Editing a nanobody against a molybdopterin synthase subunit

The target is the molybdopterin synthase sulfur carrier subunit from Flavobacterium.

Target sequence: MEIKIIAFGSIAELTGKEITVQASDVDSLKVTLQELFPELADRKYAVAVNMKVVQENLELKQNDTVALMPPYSGG

Starting nanobody, numbered sequentially rather than by an antibody scheme: QLQLQESGPGLVKPSETLSLTCTVSGGSSSGEIIAEGWIRQPPGKGLEWIGDIVDDGITFYNPSLENRVTISVDTSKNQFSLKLSSVTAADTAVYYCARRQLNLEKPEEEEVRGQGTLVTVSS

Folding the sequences together gives this model.
Amino acid sequence: MEIKIIAFGSIAELTGKEITVQASDVDSLKVTLQELFPELADRKYAVAVNMKVVQENLELKQNDTVALMPPYSGG
Amino acid sequence: QLQLQESGPGLVKPSETLSLTCTVSGGSSSGEIIAEGWIRQPPGKGLEWIGDIVDDGITFYNPSLENRVTISVDTSKNQFSLKLSSVTAADTAVYYCARRQLNLEKPEEEEVRGQGTLVTVSS
Repeated sequence: MEIKIIAFGSIAELTGKEITVQASDVDSLKVTLQELFPELADRKYAVAVNMKVVQENLELKQNDTVALMPPYSGG
Repeated sequence: QLQLQESGPGLVKPSETLSLTCTVSGGSSSGEIIAEGWIRQPPGKGLEWIGDIVDDGITFYNPSLENRVTISVDTSKNQFSLKLSSVTAADTAVYYCARRQLNLEKPEEEEVRGQGTLVTVSS
């Protein structure tokens, strides 16, 4: 699945504001992001899928939008 | 237009719970992810992140404070709150509430912060 990622704040400084990756679920998306941007391994961020923050693995579908959100003013 | 206002006692005794409320007025949440949170600035120091609450329930806390912090939302009153337990003089600071609105389509991040309120921990 080709997944559009929107990053905010200090996460966007590492990844760029908009990127696209291939992923089938949230867990594999995180692995791919860490492979592309190793500095993410040391960062806290929340993941939202289609406007909903997720705390467990979720299957991704074509045209899903993923947001990466750092802590407020912490980076 | 979006406005945030902190309220709560300016003086708290050591070992008690600091409790602040942020009232949100104006603004729209359609098509946006909403994150609401608290930061503080102790006298003579930089800003310190306390925690955020996202989508009315998911919380992220500063690990140095997480055992003492609760952030909650009351959507019926357009408010979110901070409780910090077992305070000491080290918790004296100006406390700010803030709201981020994250638009995925433009994409844009909009942030509004309250004016801040001084909370002094003293006997």

Every structure and outcome here is computed rather than measured, with each effect drawn from a comparison of predicted interfaces.

1. Q: The binder's Arg100, in CDR3, hydrogen-bonds to the backbone of target Pro70 and lies against Tyr72. Judge the R100Y candidate: does predicted binding drop? A: Yes, it drops, and the starting design remains the incumbent. No reliable pose emerges. Tyrosine probably cannot reproduce arginine's long, flexible reach to the target backbone.

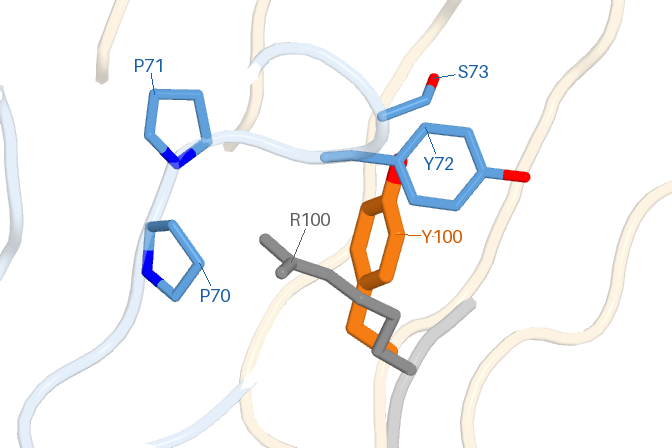
R100Y laid onto the earlier pose, with the old side chain in gray, the new one in orange, and target Pro70, Pro71, Tyr72 and Ser73 in blue. Here and below, any dashes link polar atoms that lie close in one sampled model; the text counts only contacts that most of the models share.

2. Q: Glu111 in CDR3 rests against target Tyr72 and hydrogen-bonds to it. Is E111M likely to strengthen binding? A: No, it is predicted to weaken it. The candidate's placement is uncertain, but a polar side chain may suit the tyrosine's hydroxyl better than methionine does.

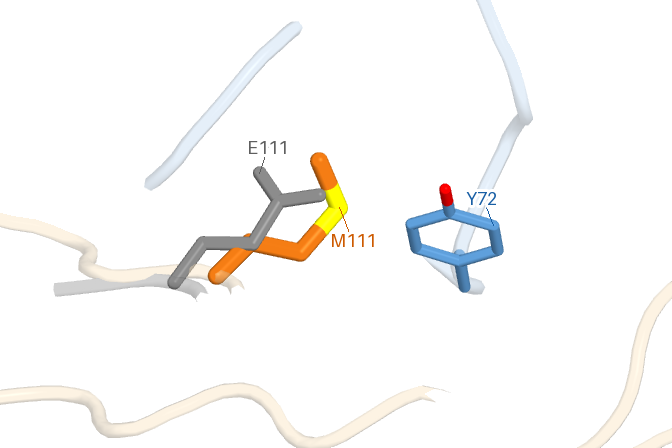
E111M beside target Tyr72.

3. Q: Val54 in CDR2 sits against target Val53. Is the predicted effect of V54P on affinity positive, negative, or null? A: Negative. The new contacts cannot be read with confidence. Proline restricts the backbone and removes its amide hydrogen, which may distort this part of CDR2.

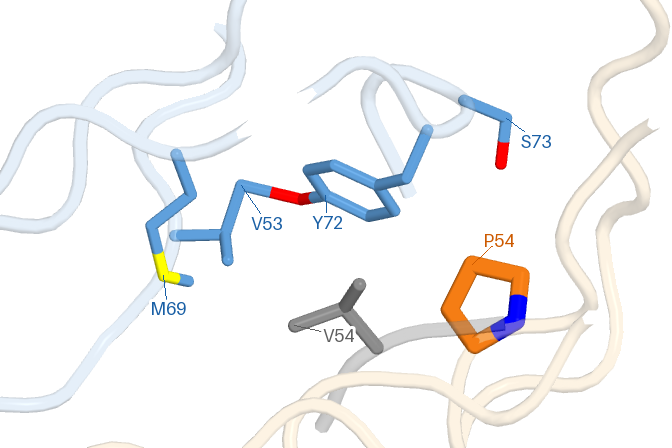
V54P with target Val53, Met69, Tyr72 and Ser73.

4. Q: Asp55 in CDR2 only grazes target Met51, Lys52 and Val53. Assuming D55Y were built, would it be expected to beat the incumbent at binding? A: Probably not; it would fall short. It finds no convincing pose. The ring may be too bulky here, or the aspartate's charge may be useful near target Lys52.

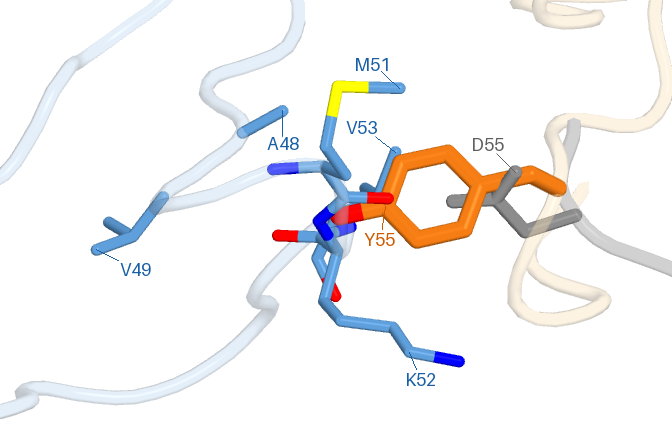
D55Y laid onto the earlier pose, near target Met51, Lys52 and Val53.

5. Q: Glu109 in CDR3 leans on target Phe8. Is E109V expected to be affinity-enhancing or affinity-reducing? A: Expected to be reducing. There is no dependable structure to explain why. Although valine is hydrophobic, its short, branched side chain may miss the ring or alter the loop's shape.

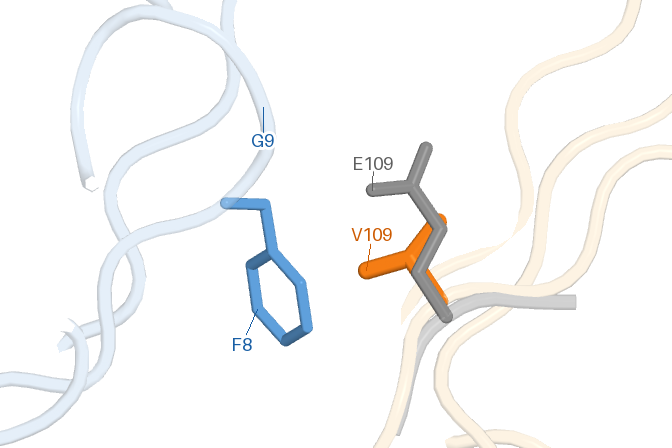
E109V laid onto the earlier pose, beside target Phe8 and Gly9.

6. Q: Leu102 in CDR3 contacts target Phe8 and Met69. Judge the L102F candidate: does predicted binding drop? A: No, it climbs, and the edit is carried forward. Phe102 keeps the same partners, and its broad ring plausibly fits better against an aromatic side chain and a methionine. The gain comes even though binder Asp52 loses its hydrogen bond to the backbone of target Tyr72.

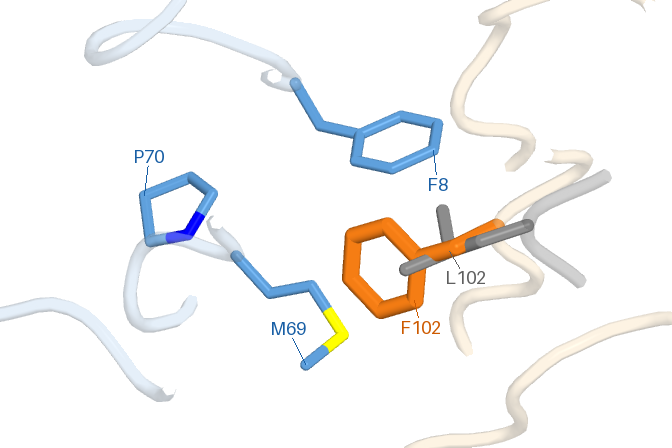
L102F with target Phe8, Met69 and Pro70.

7. Q: Asp52 in CDR2 now makes only glancing contact with target Pro71 and Tyr72. Is D52I likely to strengthen binding? A: No, the prediction is weaker binding. The pose is unresolved. One possibility is that isoleucine crowds a stretch of target backbone better served by a small polar neighbor.

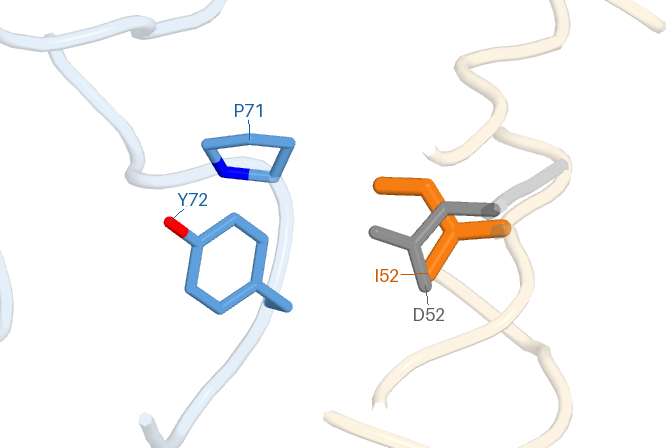
D52I next to target Pro71 and Tyr72.

8. Q: Leu104 in CDR3 nestles against target Phe8, Met51 and Ala67. Is the computed effect of L104N on affinity positive, negative, or null? A: Negative, by a large margin. The complex has no trustworthy arrangement. Asparagine is close to leucine in size, so the likely trouble is a polar amide facing a hydrophobic patch.

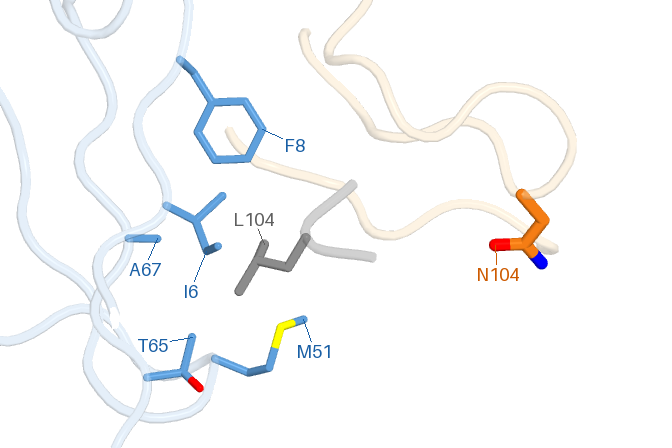
L104N laid onto the earlier pose, among target Ile6, Phe8, Met51 and Ala67.

9. Q: The same Leu104, against target Phe8, Met51 and Ala67, next becomes glycine. If L104G were built, would it be expected to outbind the incumbent? A: Probably not; it would fall short. Again the pose is uncertain. Glycine removes the side chain altogether, and together the two edits suggest that this patch needs nonpolar bulk.

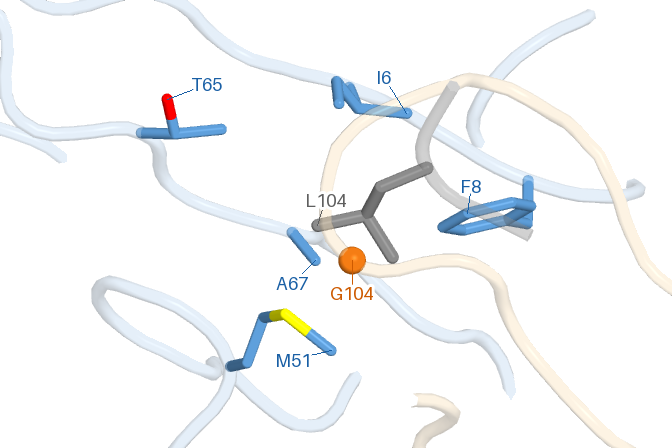
L104G with target Ile6, Phe8, Met51 and Ala67.

10. Q: Ile33 in CDR1 presses on target Met51 and Met69. Is I33V expected to enhance or reduce affinity? A: Expected to reduce it. Valine's contacts cannot be assigned reliably, but being one carbon smaller may leave it fitting loosely against the methionines.

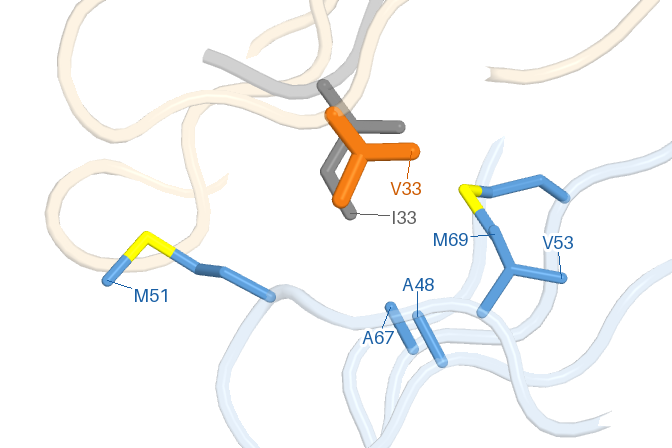
I33V near target Ala48, Met51 and Met69.

11. Q: Ile33, still against target Met51 and Met69, now becomes tyrosine. Judge the I33Y candidate: does modelled binding drop? A: Yes, it drops. Tyr33 keeps both methionines, adds target Ala48 and Ala67, and hydrogen-bonds to the Met51 backbone. Binder Asp52 also settles against target Tyr72 and regains its hydrogen bond, while binder Phe60 reaches target Lys44. In CDR3, however, Leu104 loses target Ala67, and Pro107 loses target Ile6 and Glu18. The ring may win its contacts by displacing CDR3, at a net cost.

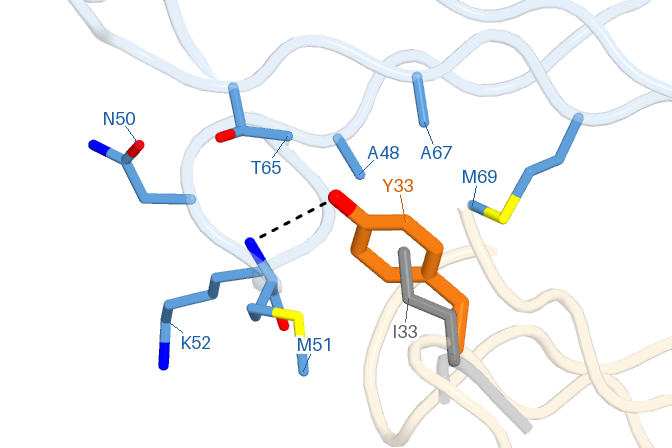
I33Y among target Ala48, Met51, Ala67 and Met69.

12. Q: The incumbent's Arg100 hydrogen-bonds to the backbone of target Pro70 and lies along Pro71 and Tyr72. Is R100H likely to strengthen binding? A: No, it is expected to weaken it. His100 loses the hydrogen bond and only brushes Tyr72. Binder Glu109 gains a hydrogen bond to the backbone of target Gly9, while binder Pro107 leaves target Lys17. As with tyrosine, a ring seems a poor substitute for arginine's reach.

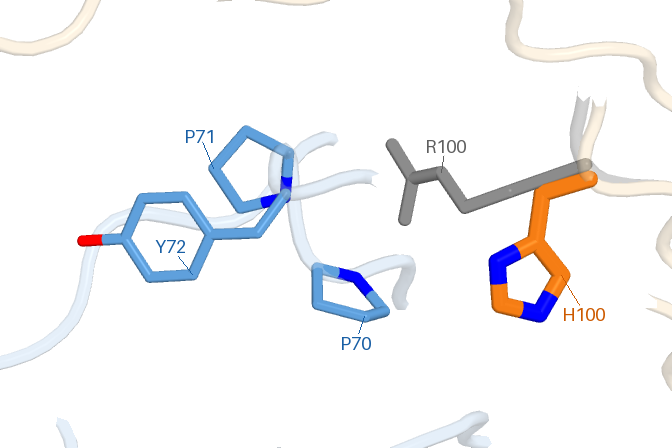
R100H beside target Pro70, Pro71 and Tyr72.

13. Q: Pro107 in CDR3 touches target Ile6, Lys17 and Glu18. Is the predicted effect of P107A on affinity positive, negative, or null? A: Positive, so it joins L102F in the incumbent. Ala107 keeps Lys17 and Glu18 but gives up Ile6, so the contacts do not explain the gain. Removing proline's backbone constraint may let the loop settle more comfortably.

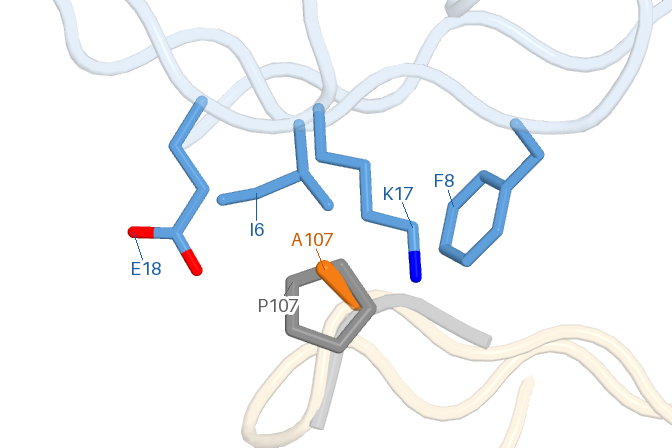
P107A with target Ile6, Phe8, Lys17 and Glu18.

14. Q: Val54 in CDR2 still rests on target Val53. Assuming V54F were built, would it be predicted to beat the incumbent at binding? A: Most likely, yes, and the edit is kept. Phe54 retains Val53 and extends to target Ala46 and Met69. The larger side chain appears to cover hydrophobic surface that valine cannot reach, without restricting the backbone as proline would.

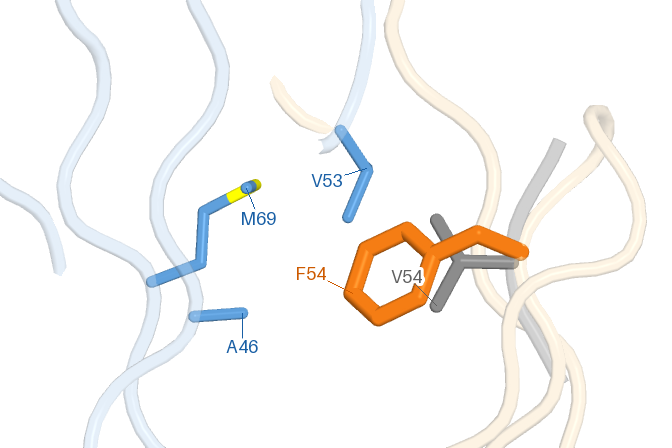
V54F with target Ala46, Val53 and Met69.

15. Q: Glu32 in CDR1 just skims target Met51. Is E32T expected to be affinity-enhancing or affinity-reducing? A: Expected to be neither, and the incumbent stays. Thr32 is equally peripheral, which probably explains the tolerance. Binder Glu111 loses its hydrogen bond to target Tyr72 at no evident cost, suggesting that this bond is not essential here.

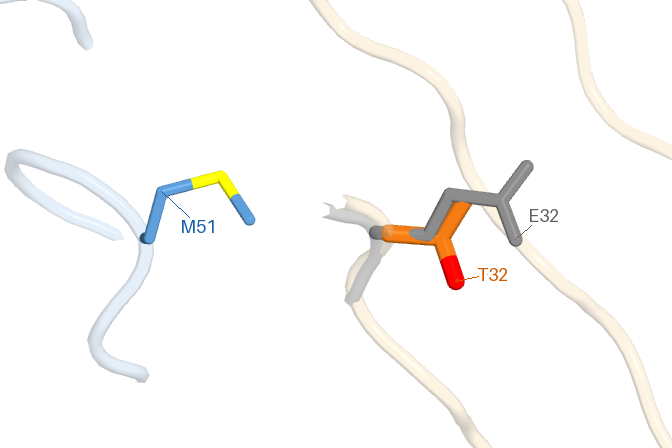
E32T near target Met51.

16. Q: Phe60 in CDR2 lies against target Ala46 and Val53. Judge the F60L candidate: does predicted binding drop? A: No, it holds about steady, and the edit is not kept. Leu60 makes only faint contact with target Tyr45 and Ala46. The lost packing may matter little because binder Phe54 already covers target Ala46 and Val53.

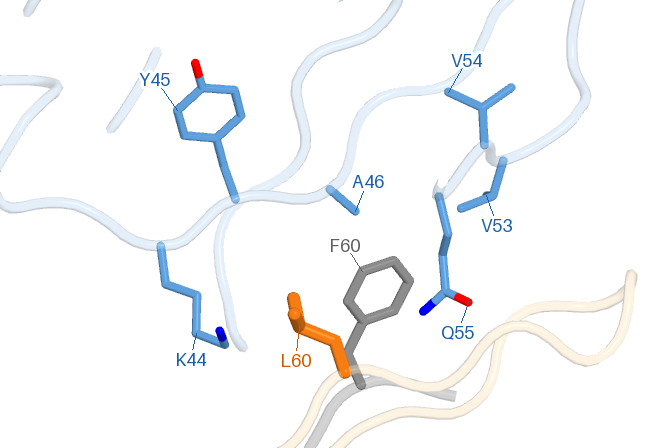
F60L with target Tyr45, Ala46, Val53 and Gln55.

17. Q: Asp56 in CDR2 hydrogen-bonds to the backbone of target Val53. Is D56N likely to strengthen binding? A: Yes, it is predicted to, and this candidate becomes the incumbent. Asn56 also bonds to that backbone, and binder Ile58 gains contact with target Val54. A neutral amide may be easier to bury than a charged carboxylate, letting CDR2 sit closer.

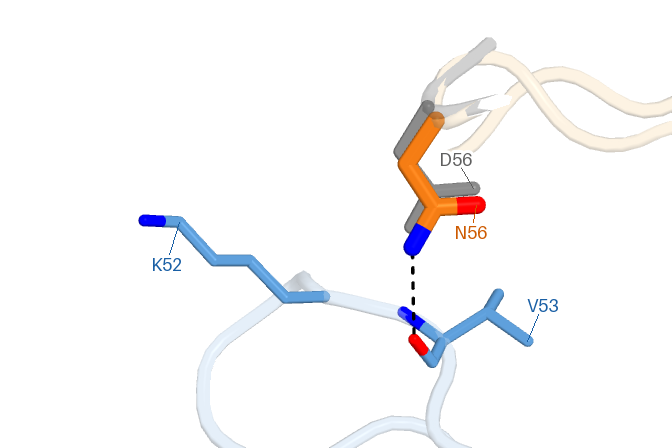
D56N beside target Lys52 and Val53.

18. Q: Gly31 in CDR1 scarcely meets target Met51. Is the modelled effect of G31F on affinity positive, negative, or null? A: Negative. Phe31 finds no consistent partner on the target, while binder Leu104 trades target Met51 for Ile6. Replacing a flexible glycine may reshape CDR1 and disturb CDR3 with nothing gained from the ring.

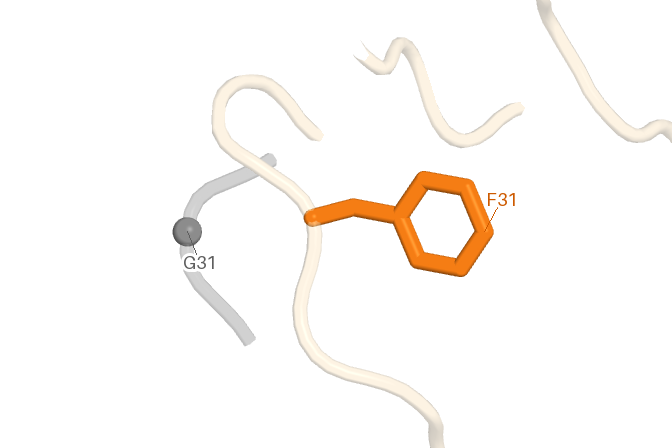
G31F with the old binder laid onto the new pose and no target residue close enough to be drawn.

The best design overall is candidate 17, which carries L102F, P107A, V54F and D56N. It is predicted to bind far better than the starting nanobody, and its interface is modelled with confidence.

Final sequence: QLQLQESGPGLVKPSETLSLTCTVSGGSSSGEIIAEGWIRQPPGKGLEWIGDIFDNGITFYNPSLENRVTISVDTSKNQFSLKLSSVTAADTAVYYCARRQFNLEKAEEEEVRGQGTLVTVSS

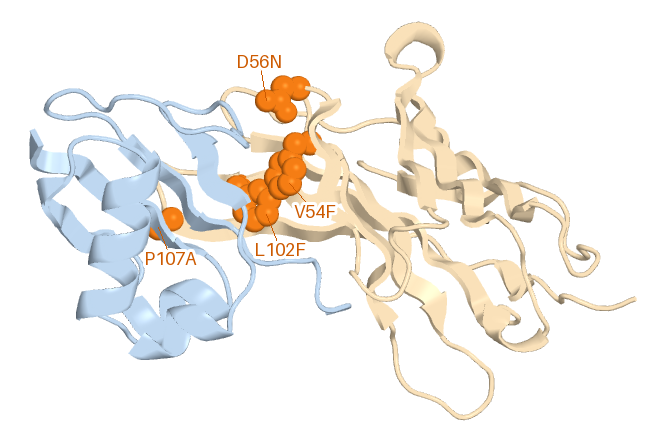
The whole final complex, with the target in pale blue, the binder in pale orange, and the side chains changed by L102F, P107A, V54F and D56N as orange spheres.

What does this target want from a binder? The predictions favor well-fitted hydrophobic side chains over target Phe8, Met51, Ala67 and Met69. The binder supplies these with Phe102, Leu104 and Ile33. Leucine at 104 is preferred to glycine and strongly preferred to polar asparagine, while isoleucine at 33 does better than either smaller valine or larger tyrosine.

Around target Ala46 and Val53 through Gln55, the predictions favor a CDR2 with aromatic Phe54 and a neutral hydrogen-bonding partner, Asn56. Binder Ile58 lies along this stretch, and the backbone of binder Thr59 hydrogen-bonds to target Gln55. At the target's Pro70 to Tyr72 loop, they favor the long reach of Arg100, with binder Ile39, Trp49, Ala98 and Glu111 gathered around the tyrosine. Binder positions 32 and 60 tolerate the replacements tried.

The predictions also favor alanine over proline at binder position 107. They argue against proline at 54, phenylalanine in place of Gly31, and the hydrophobic or aromatic replacements tried for Asp52, Asp55, Glu109 and Glu111. Added bulk appears to help where it meets nonpolar target surface without dislodging a neighboring loop.